# Fitting a Minibinder to a DUF1330 Protein

The surface our binder covers belongs to a DUF1330 domain-containing protein from Pseudomonadota. It spans a helical stretch and neighboring strands, mixing positively charged side chains with small hydrophobic patches.

Target sequence: MKAYMIVRCVIHDRKKFVNGYGIEAAKLVKKFGGRYLIRAPGAIALEGIEATNNSVVISEWPSKARALEFWNSDEYQKVKKLREGISECKVIVIESEDISSGAKDE

Starting minibinder, 91 residues: MEELEEIEEALEKLRDLKEKIQRSPRTTSKKTLERWVNKVANSLGKKYKKRAKDMFKSYTKNVEPDQIHFVIHSAVDDLIEELEEEKEELQ

Predicted structure:
């Protein structure tokens, strides 16, 4: 069952975030078997108390265990420090079947 | 004011550039992306041209081809955000 890691970041120093954290994190996502589905700035807040113009990342993983292996790895934890102090990120992971590809035989 | 009009014109061109990059394939070459951002930077007028070129060069230095689309997209967005803040200060 595939898993999806969903990230919303407020970025205070975009160059350091992109050229430091972003580039290195992408290498590790690929190394650990993930792939990006969404990687974009400019989220519009429609409801709730949200910072305007969040950056949103959605990555796909073979399983929740694989996503957590990436998240908990020594390599990622070192890379994660590159975004500390220059961003505030909210990160969740969920495991679910993709309903768009599900059987429609009912 | 002339300053407000100049910044709005620059923002319009940069927003169009951002959308063009956003709609382009992730595999778009560095050469092509640089051509697009340089063409727009040259069109921004004397006040913003050097600033835009310096920002785009600074972001893309030593960036590998598989990251360049993301990096250039981010650089254009950064410049837009800086100019939006300056526009607010004029108002």
């Amino acid at each position: 069952m595939k898993a999806y890691m969903i990230v919303r970041c407020v970025i205070h120093d975009r160059k350091k975030f992109v050229n430091g954290y972003g580039i290195e994190a992408a290498k590790l996502v690929k190394k650990f078997g993930g792939r990006y589905l969404i990687r974009a700035p400019g989220a519009i807040a429609l409801e709730g108390i949200e910072a305007t113009n969040n950056s949103v990342v959605i990555s796909e993983w073979p399983s929740k265990a694989r996503a957590l292996e990436f998240w908990n790895s020594d390599e990622y934890q070192k890379v994660k420090k590159l975004r500390e102090g220059i961003s505030e990120c909210k990160v969740i992971v969920i495991e679910s079947e993709d309903i768009s590809s599900g059987a429609k035989d009912e | 004011m002339e300053e407000l009009e100049e910044i709005e014109e620059a923002l319009e061109k940069l927003r169009d550039l951002k959308e063009k990059i956003q709609r382009s394939p992730r595999t778009t070459s560095k050469k092509t992306l640089e051509r697009w951002v340089n063409k727009v930077a040259n069109s921004l007028g004397k006040k913003y041209k050097k600033r835009a070129k310096d920002m785009f060069k600074s972001y893309t230095k030593n960036v590998e081809p598989d990251q360049i689309h993301f990096v250039i997209h981010s650089a254009v967005d950064d410049l837009i955000e800086e100019l939006e803040e300056e526009k607010e200060e004029l108002q």

All structures and binding changes here are computed predictions, not measurements. Each mutant carries edits to the binder and is compared with the baseline, the best design so far.

## Y59->W/F70->E/D77->N

Do these edits tighten or loosen the modelled complex?

Result: They loosen it greatly. In the baseline, binder Y59 hydrogen-bonds to the backbone of target K15, F70 rests against target V18 and R39, and D77 forms a salt bridge with target R14. The mutant cannot be placed reliably, and we cannot tell which edit is responsible.

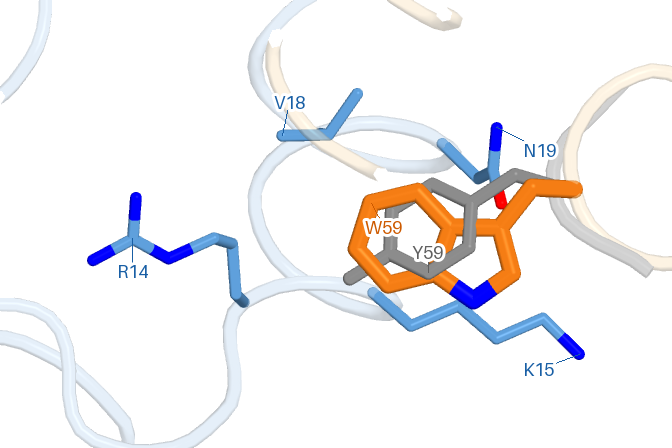
Y59->W overlaid on the baseline pose near target R14, K15 and N19, with the old side chain gray, the new orange and target residues blue. Each close-up shows one of several predicted models, with close polar atoms joined by dashes; the discussion ignores those that don't recur across predictions.

## R26->A/S74->L/D77->L

How should this mutant rank against the baseline in predicted binding?

Result: About level, so the baseline stays. Binder position 74 trades target V18 for R14 and P41, while 77 keeps target P41 but loses its salt bridge. Loop position 26 makes no lasting contact either way. Contacts also shift elsewhere, and gains may offset losses.

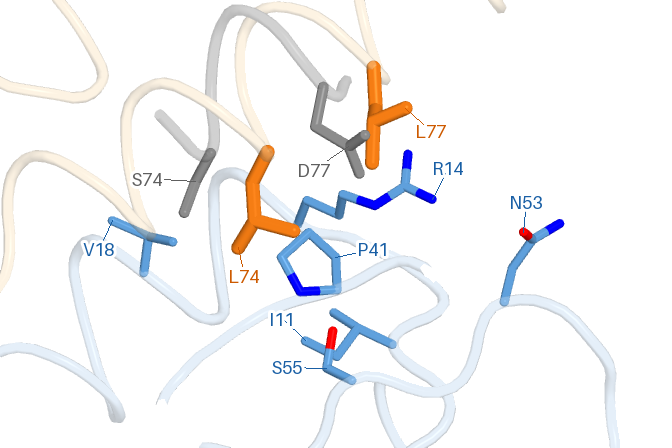
S74->L/D77->L beside target R14, V18 and P41.

## Q67->F/F70->Y

True or false: these edits weaken predicted binding.

Result: True, and severely. The binder's loop residue Q67 touches target I23 and hydrogen-bonds to target R39, a bond phenylalanine's side chain cannot make. That may matter, but with no dependable pose and F70 also changed, the cause stays open.

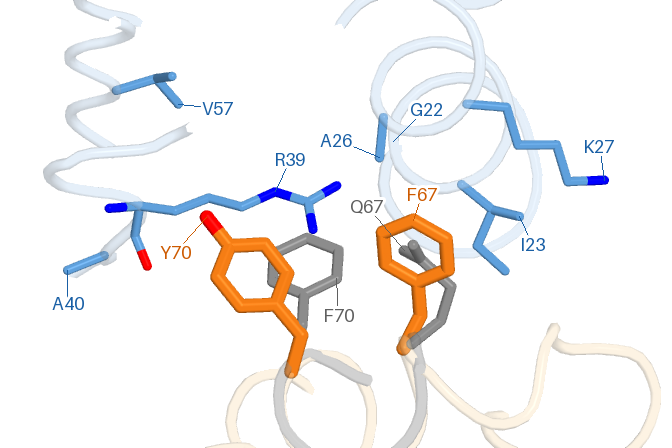
Q67->F/F70->Y overlaid on the baseline pose near target G22, I23 and R39.

## S74->D/E81->L

Is this mutant a predicted improvement or a regression?

Result: A large regression. On the binder's fourth helix, S74 touches target V18, while E81 pairs with target R14 and hydrogen-bonds to target N53. Putting charge beside a valine, or removing it beside an arginine, could explain why no clear binding arrangement emerges.

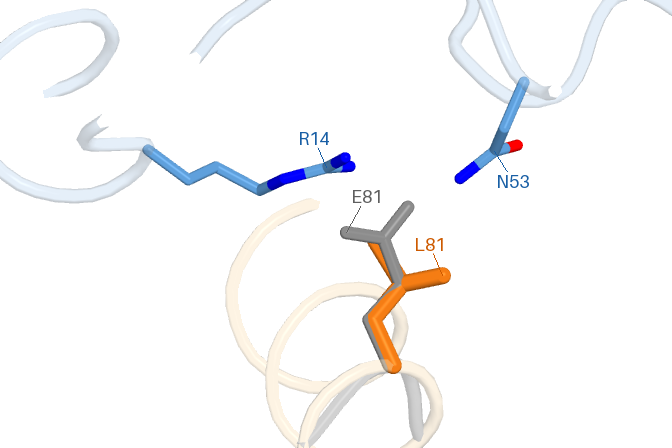
E81->L overlaid on the baseline pose near target R14 and N53.

## F70->H/D78->V

Can you tell whether this binder becomes less sticky toward the target?

Result: Yes, it is predicted to be far less sticky. Binder F70 gives way to a smaller, more polar ring, and position 78 loses its negative charge beside target R14. Either could hurt; the pose is too uncertain to say.

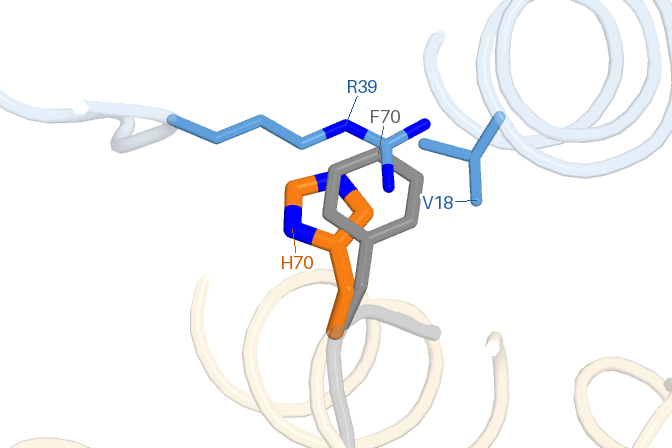
F70->H overlaid on the baseline pose near target V18 and R39.

## D77->Q/E81->D

In the model, does this pair tighten or loosen the complex?

Result: It tightens the complex and becomes the baseline. Binder Q77 gives up the salt bridge to target R14 and lies against target P41 and G42. The shorter D81 keeps its own bridge to that arginine, though it loses contact with target N53. Perhaps the arginine is adequately paired from 81, letting a neutral amide suit the strand surface.

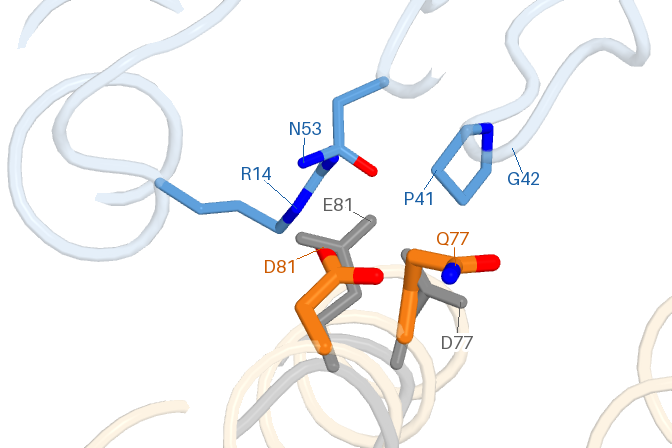
D77->Q/E81->D beside target R14, P41, G42 and N53.

## Q67->M/D81->E

Where should we rank this mutant's predicted binding?

Result: Far below the baseline, with no trustworthy pose. Methionine cannot reproduce binder Q67's hydrogen bond to target R39, and glutamate lengthens the acid paired with target R14. Since E81 made that salt bridge in the starting design, suspicion leans toward position 67, without proof.

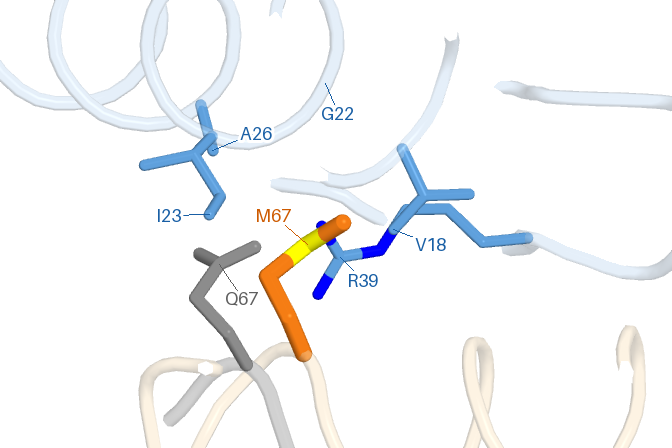
Q67->M beside target I23, A26 and R39.

## E2->S/F70->Y/S74->N

True or false: this mutant is expected to be a weaker binder.

Result: False; predicted binding strengthens, and all three edits carry forward. Binder Y70 keeps target V18 and R39 and adds G22. N74 retains target V18, reaches target P41 and hydrogen-bonds to target R14. Position 2 has no lasting contact before or after, so the gain probably comes from fuller packing and polar pairing at 70 and 74.

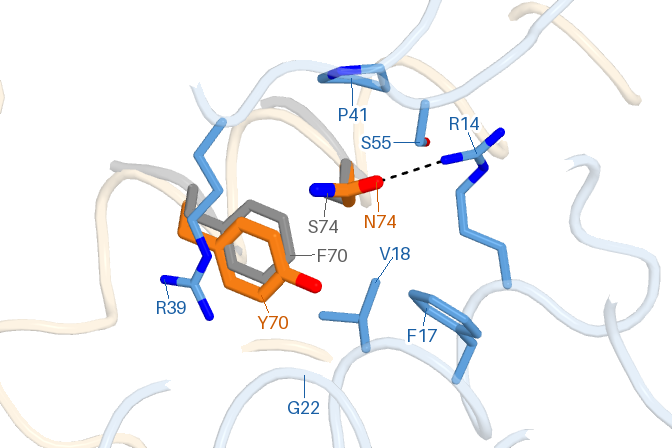
F70->Y/S74->N beside target R14, V18, G22, R39 and P41.

## Q67->K/D78->F/D81->V

For computed binding, is this an improvement or a regression?

Result: A steep regression, leaving the binder's placement uncertain. Lysine brings positive charge where Q67 bonded to target R39, while both acids beside target R14 turn hydrophobic. Poorer charge matching is a plausible cause.

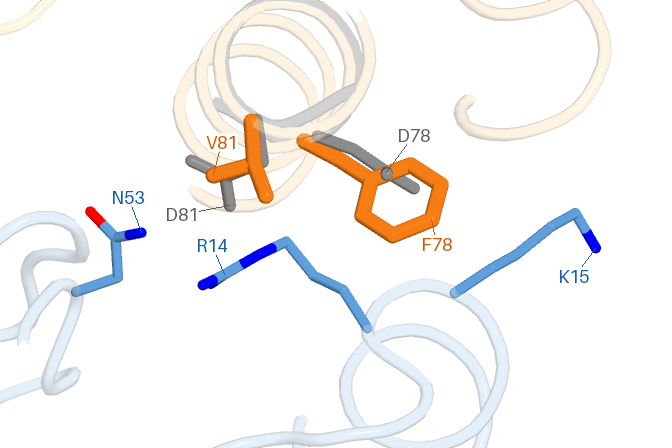
D78->F/D81->V overlaid on the baseline pose near target R14, K15 and N53.

## T27->N/S58->E

With these edits, does the binder become less sticky?

Result: No, it is predicted to be stickier, and this is our new baseline. On the binder's third helix, S58 only grazed target K15 and N19; E58 settles against that lysine. Greater reach and opposite charge probably help, although no salt bridge appears. Loop position 27 has no steady partner in either design.

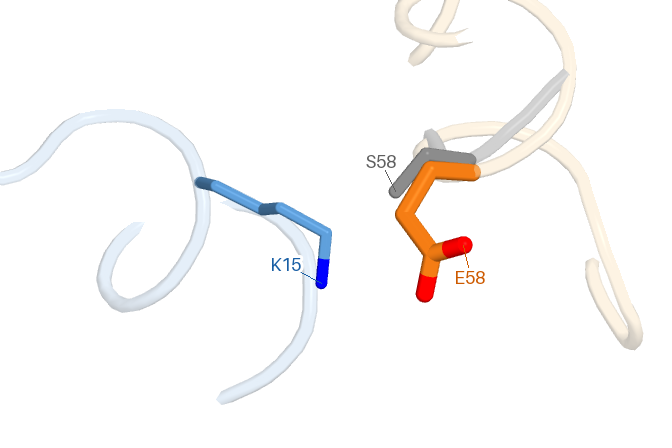
S58->E beside target K15.

## G45->S/Q67->F

Does the computed complex tighten or loosen here?

Result: It loosens. Binder F67 touches target I23 and K27 but forfeits the hydrogen bond to target R39. Binder E64 gains a salt bridge with target K27, while V71 loses target I23. The new contacts apparently fail to repay the old. Loop position 45 makes no regular contact.

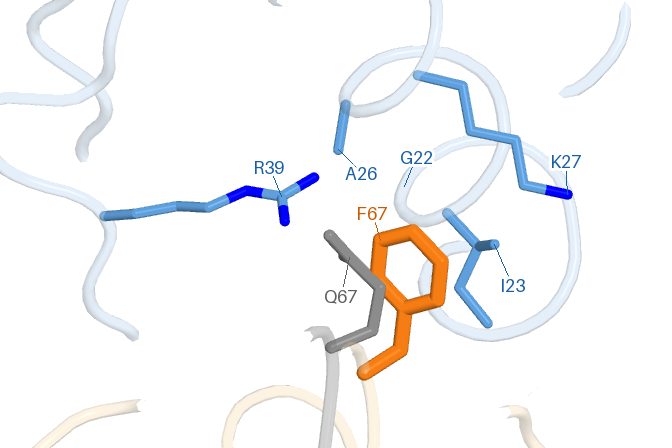
Q67->F beside target I23, K27 and R39.

## D54->K/Q67->F

How does this pairing rank in predicted binding?

Result: Below the baseline. Binder F67 again exchanges target R39 for K27, with the same shifts at E64 and V71. Binder E58 also loses target K15, while Y59 gains target R14. Position 54 has no steady contact, so the shared Q67->F is the likely cause in both mutants.

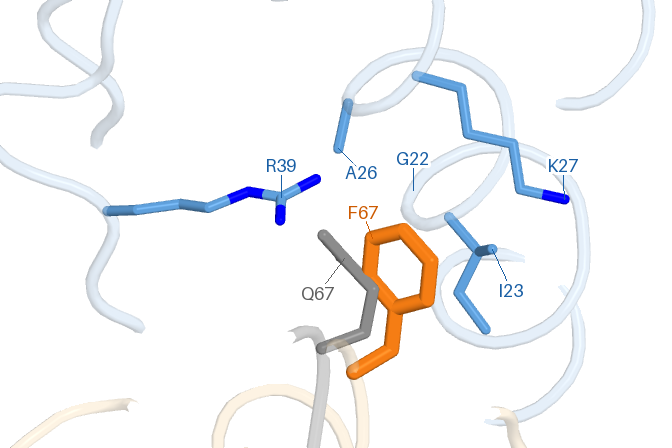
Q67->F among target I23, A26, K27 and R39.

## E58->Y/V71->G

True or false: modelled binding weakens with these edits.

Result: True, drastically, and no convincing pose remains. The binder loses its acid beside target K15 and the valine that covered target V18 and I23. Glycine may also destabilize the fourth helix.

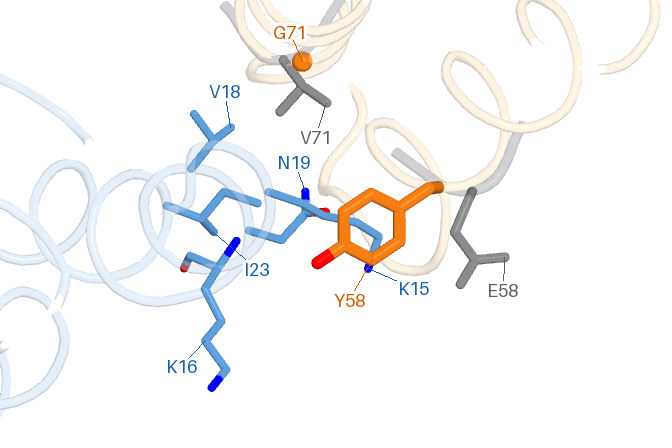
E58->Y/V71->G overlaid on the baseline pose near target K15, V18 and I23.

## Y59->S/Q67->Y/D78->N

Should we expect an improvement or a regression?

Result: A major predicted regression. The edits remove the binder's ring against target K15, replace its amide at target R39 and neutralize an acid beside target R14. Without a reliable structure, we cannot apportion the loss.

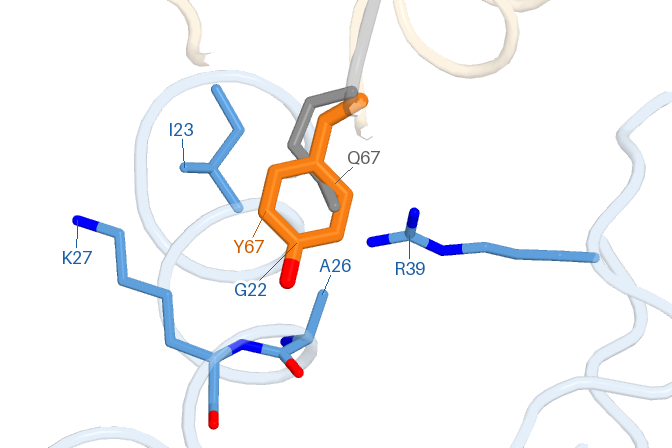
Q67->Y overlaid on the baseline pose near target I23, K27 and R39.

## E58->S/Y70->F

Would you say this mutant is less sticky?

Result: Yes, much less in the prediction, with no settled pose. Both edits restore starting residues, undoing changes that brought closer contact with target K15 and G22. This suggests that binder E58, Y70 or both contributed to the earlier gains.

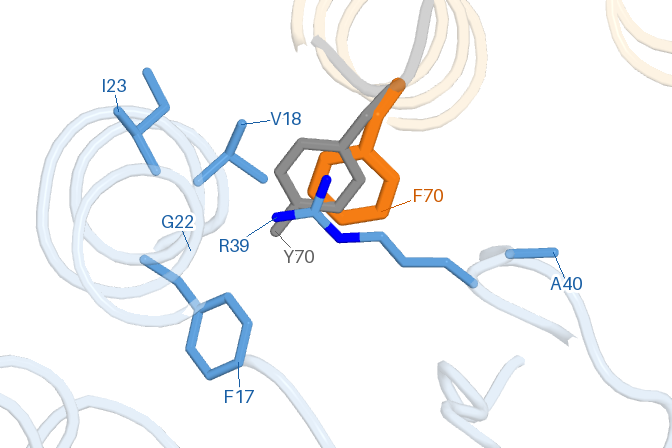
Y70->F overlaid on the baseline pose near target V18, G22 and R39.

## R26->M/E58->M

Do two methionines tighten or loosen the modelled complex?

Result: They loosen it sharply, and its geometry becomes uncertain. Binder R26 only brushes target I38, whereas E58 lies against target K15. Losing the acid seems the likelier cause, though neither edit is tested alone.

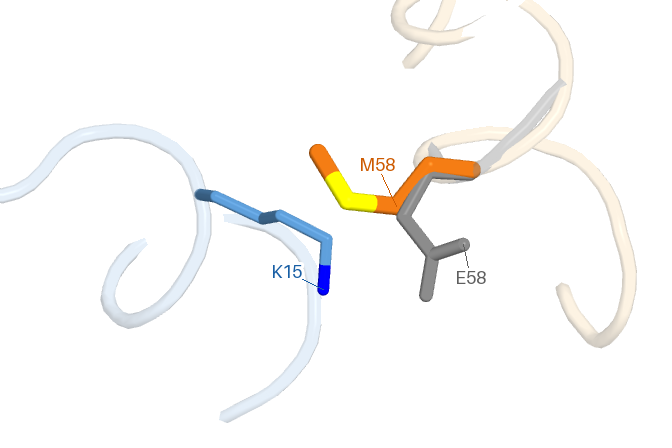
E58->M overlaid on the baseline pose near target K15.

## Y59->N/N74->Q/D81->N

Where does this mutant's predicted binding stand against the baseline?

Result: Far below it. Binder Q74 keeps the old contacts and adds a hydrogen bond to target S55, and D78 gains a salt bridge with target R14. However, N59 scarcely reaches target K15 and N19, E58 loses that lysine, and N81 surrenders the bonds to target R14 and N53. Losses at both ends seem to outweigh gains in the middle.

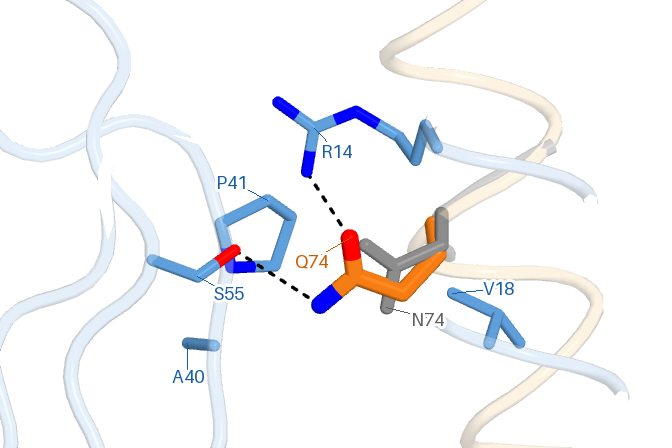
N74->Q beside target R14, V18, P41 and S55.

## What does this target want?

The best design carries E2->S/T27->N/S58->E/F70->Y/S74->N/D77->Q/E81->D and is predicted to bind far better than the start, with a confidently modelled interface.

Final sequence: MSELEEIEEALEKLRDLKEKIQRSPRNTSKKTLERWVNKVANSLGKKYKKRAKDMFKEYTKNVEPDQIHYVIHNAVQDLIDELEEEKEELQ

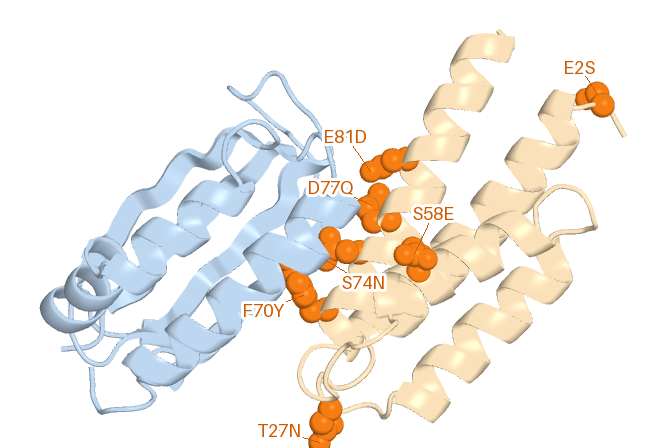
The final complex, with the target pale blue, the binder pale orange and side chains that differ from the start as orange spheres.

The predictions favor a fourth helix that surrounds target R14 with polar partners: a hydrogen-bonding asparagine at 74, a glutamine at 77 and aspartates at 78 and 81. In the final complex, D81 supplies the salt bridge, and both Q77 and D81 hydrogen-bond to target N53. Along the same helix, aromatic Y70 and hydrophobic V71 cover target V18, while H73 rests on target P41.

Elsewhere on the binder, they favor glutamate at 58 and tyrosine at 59 against target K15, and glutamine at 67 bonding to target R39. They disfavor phenylalanine at 67, and combinations that strip the acids from 58, 78 or 81 or shrink 59 or 71. Because every mutant combines edits, each single-position preference remains an inference.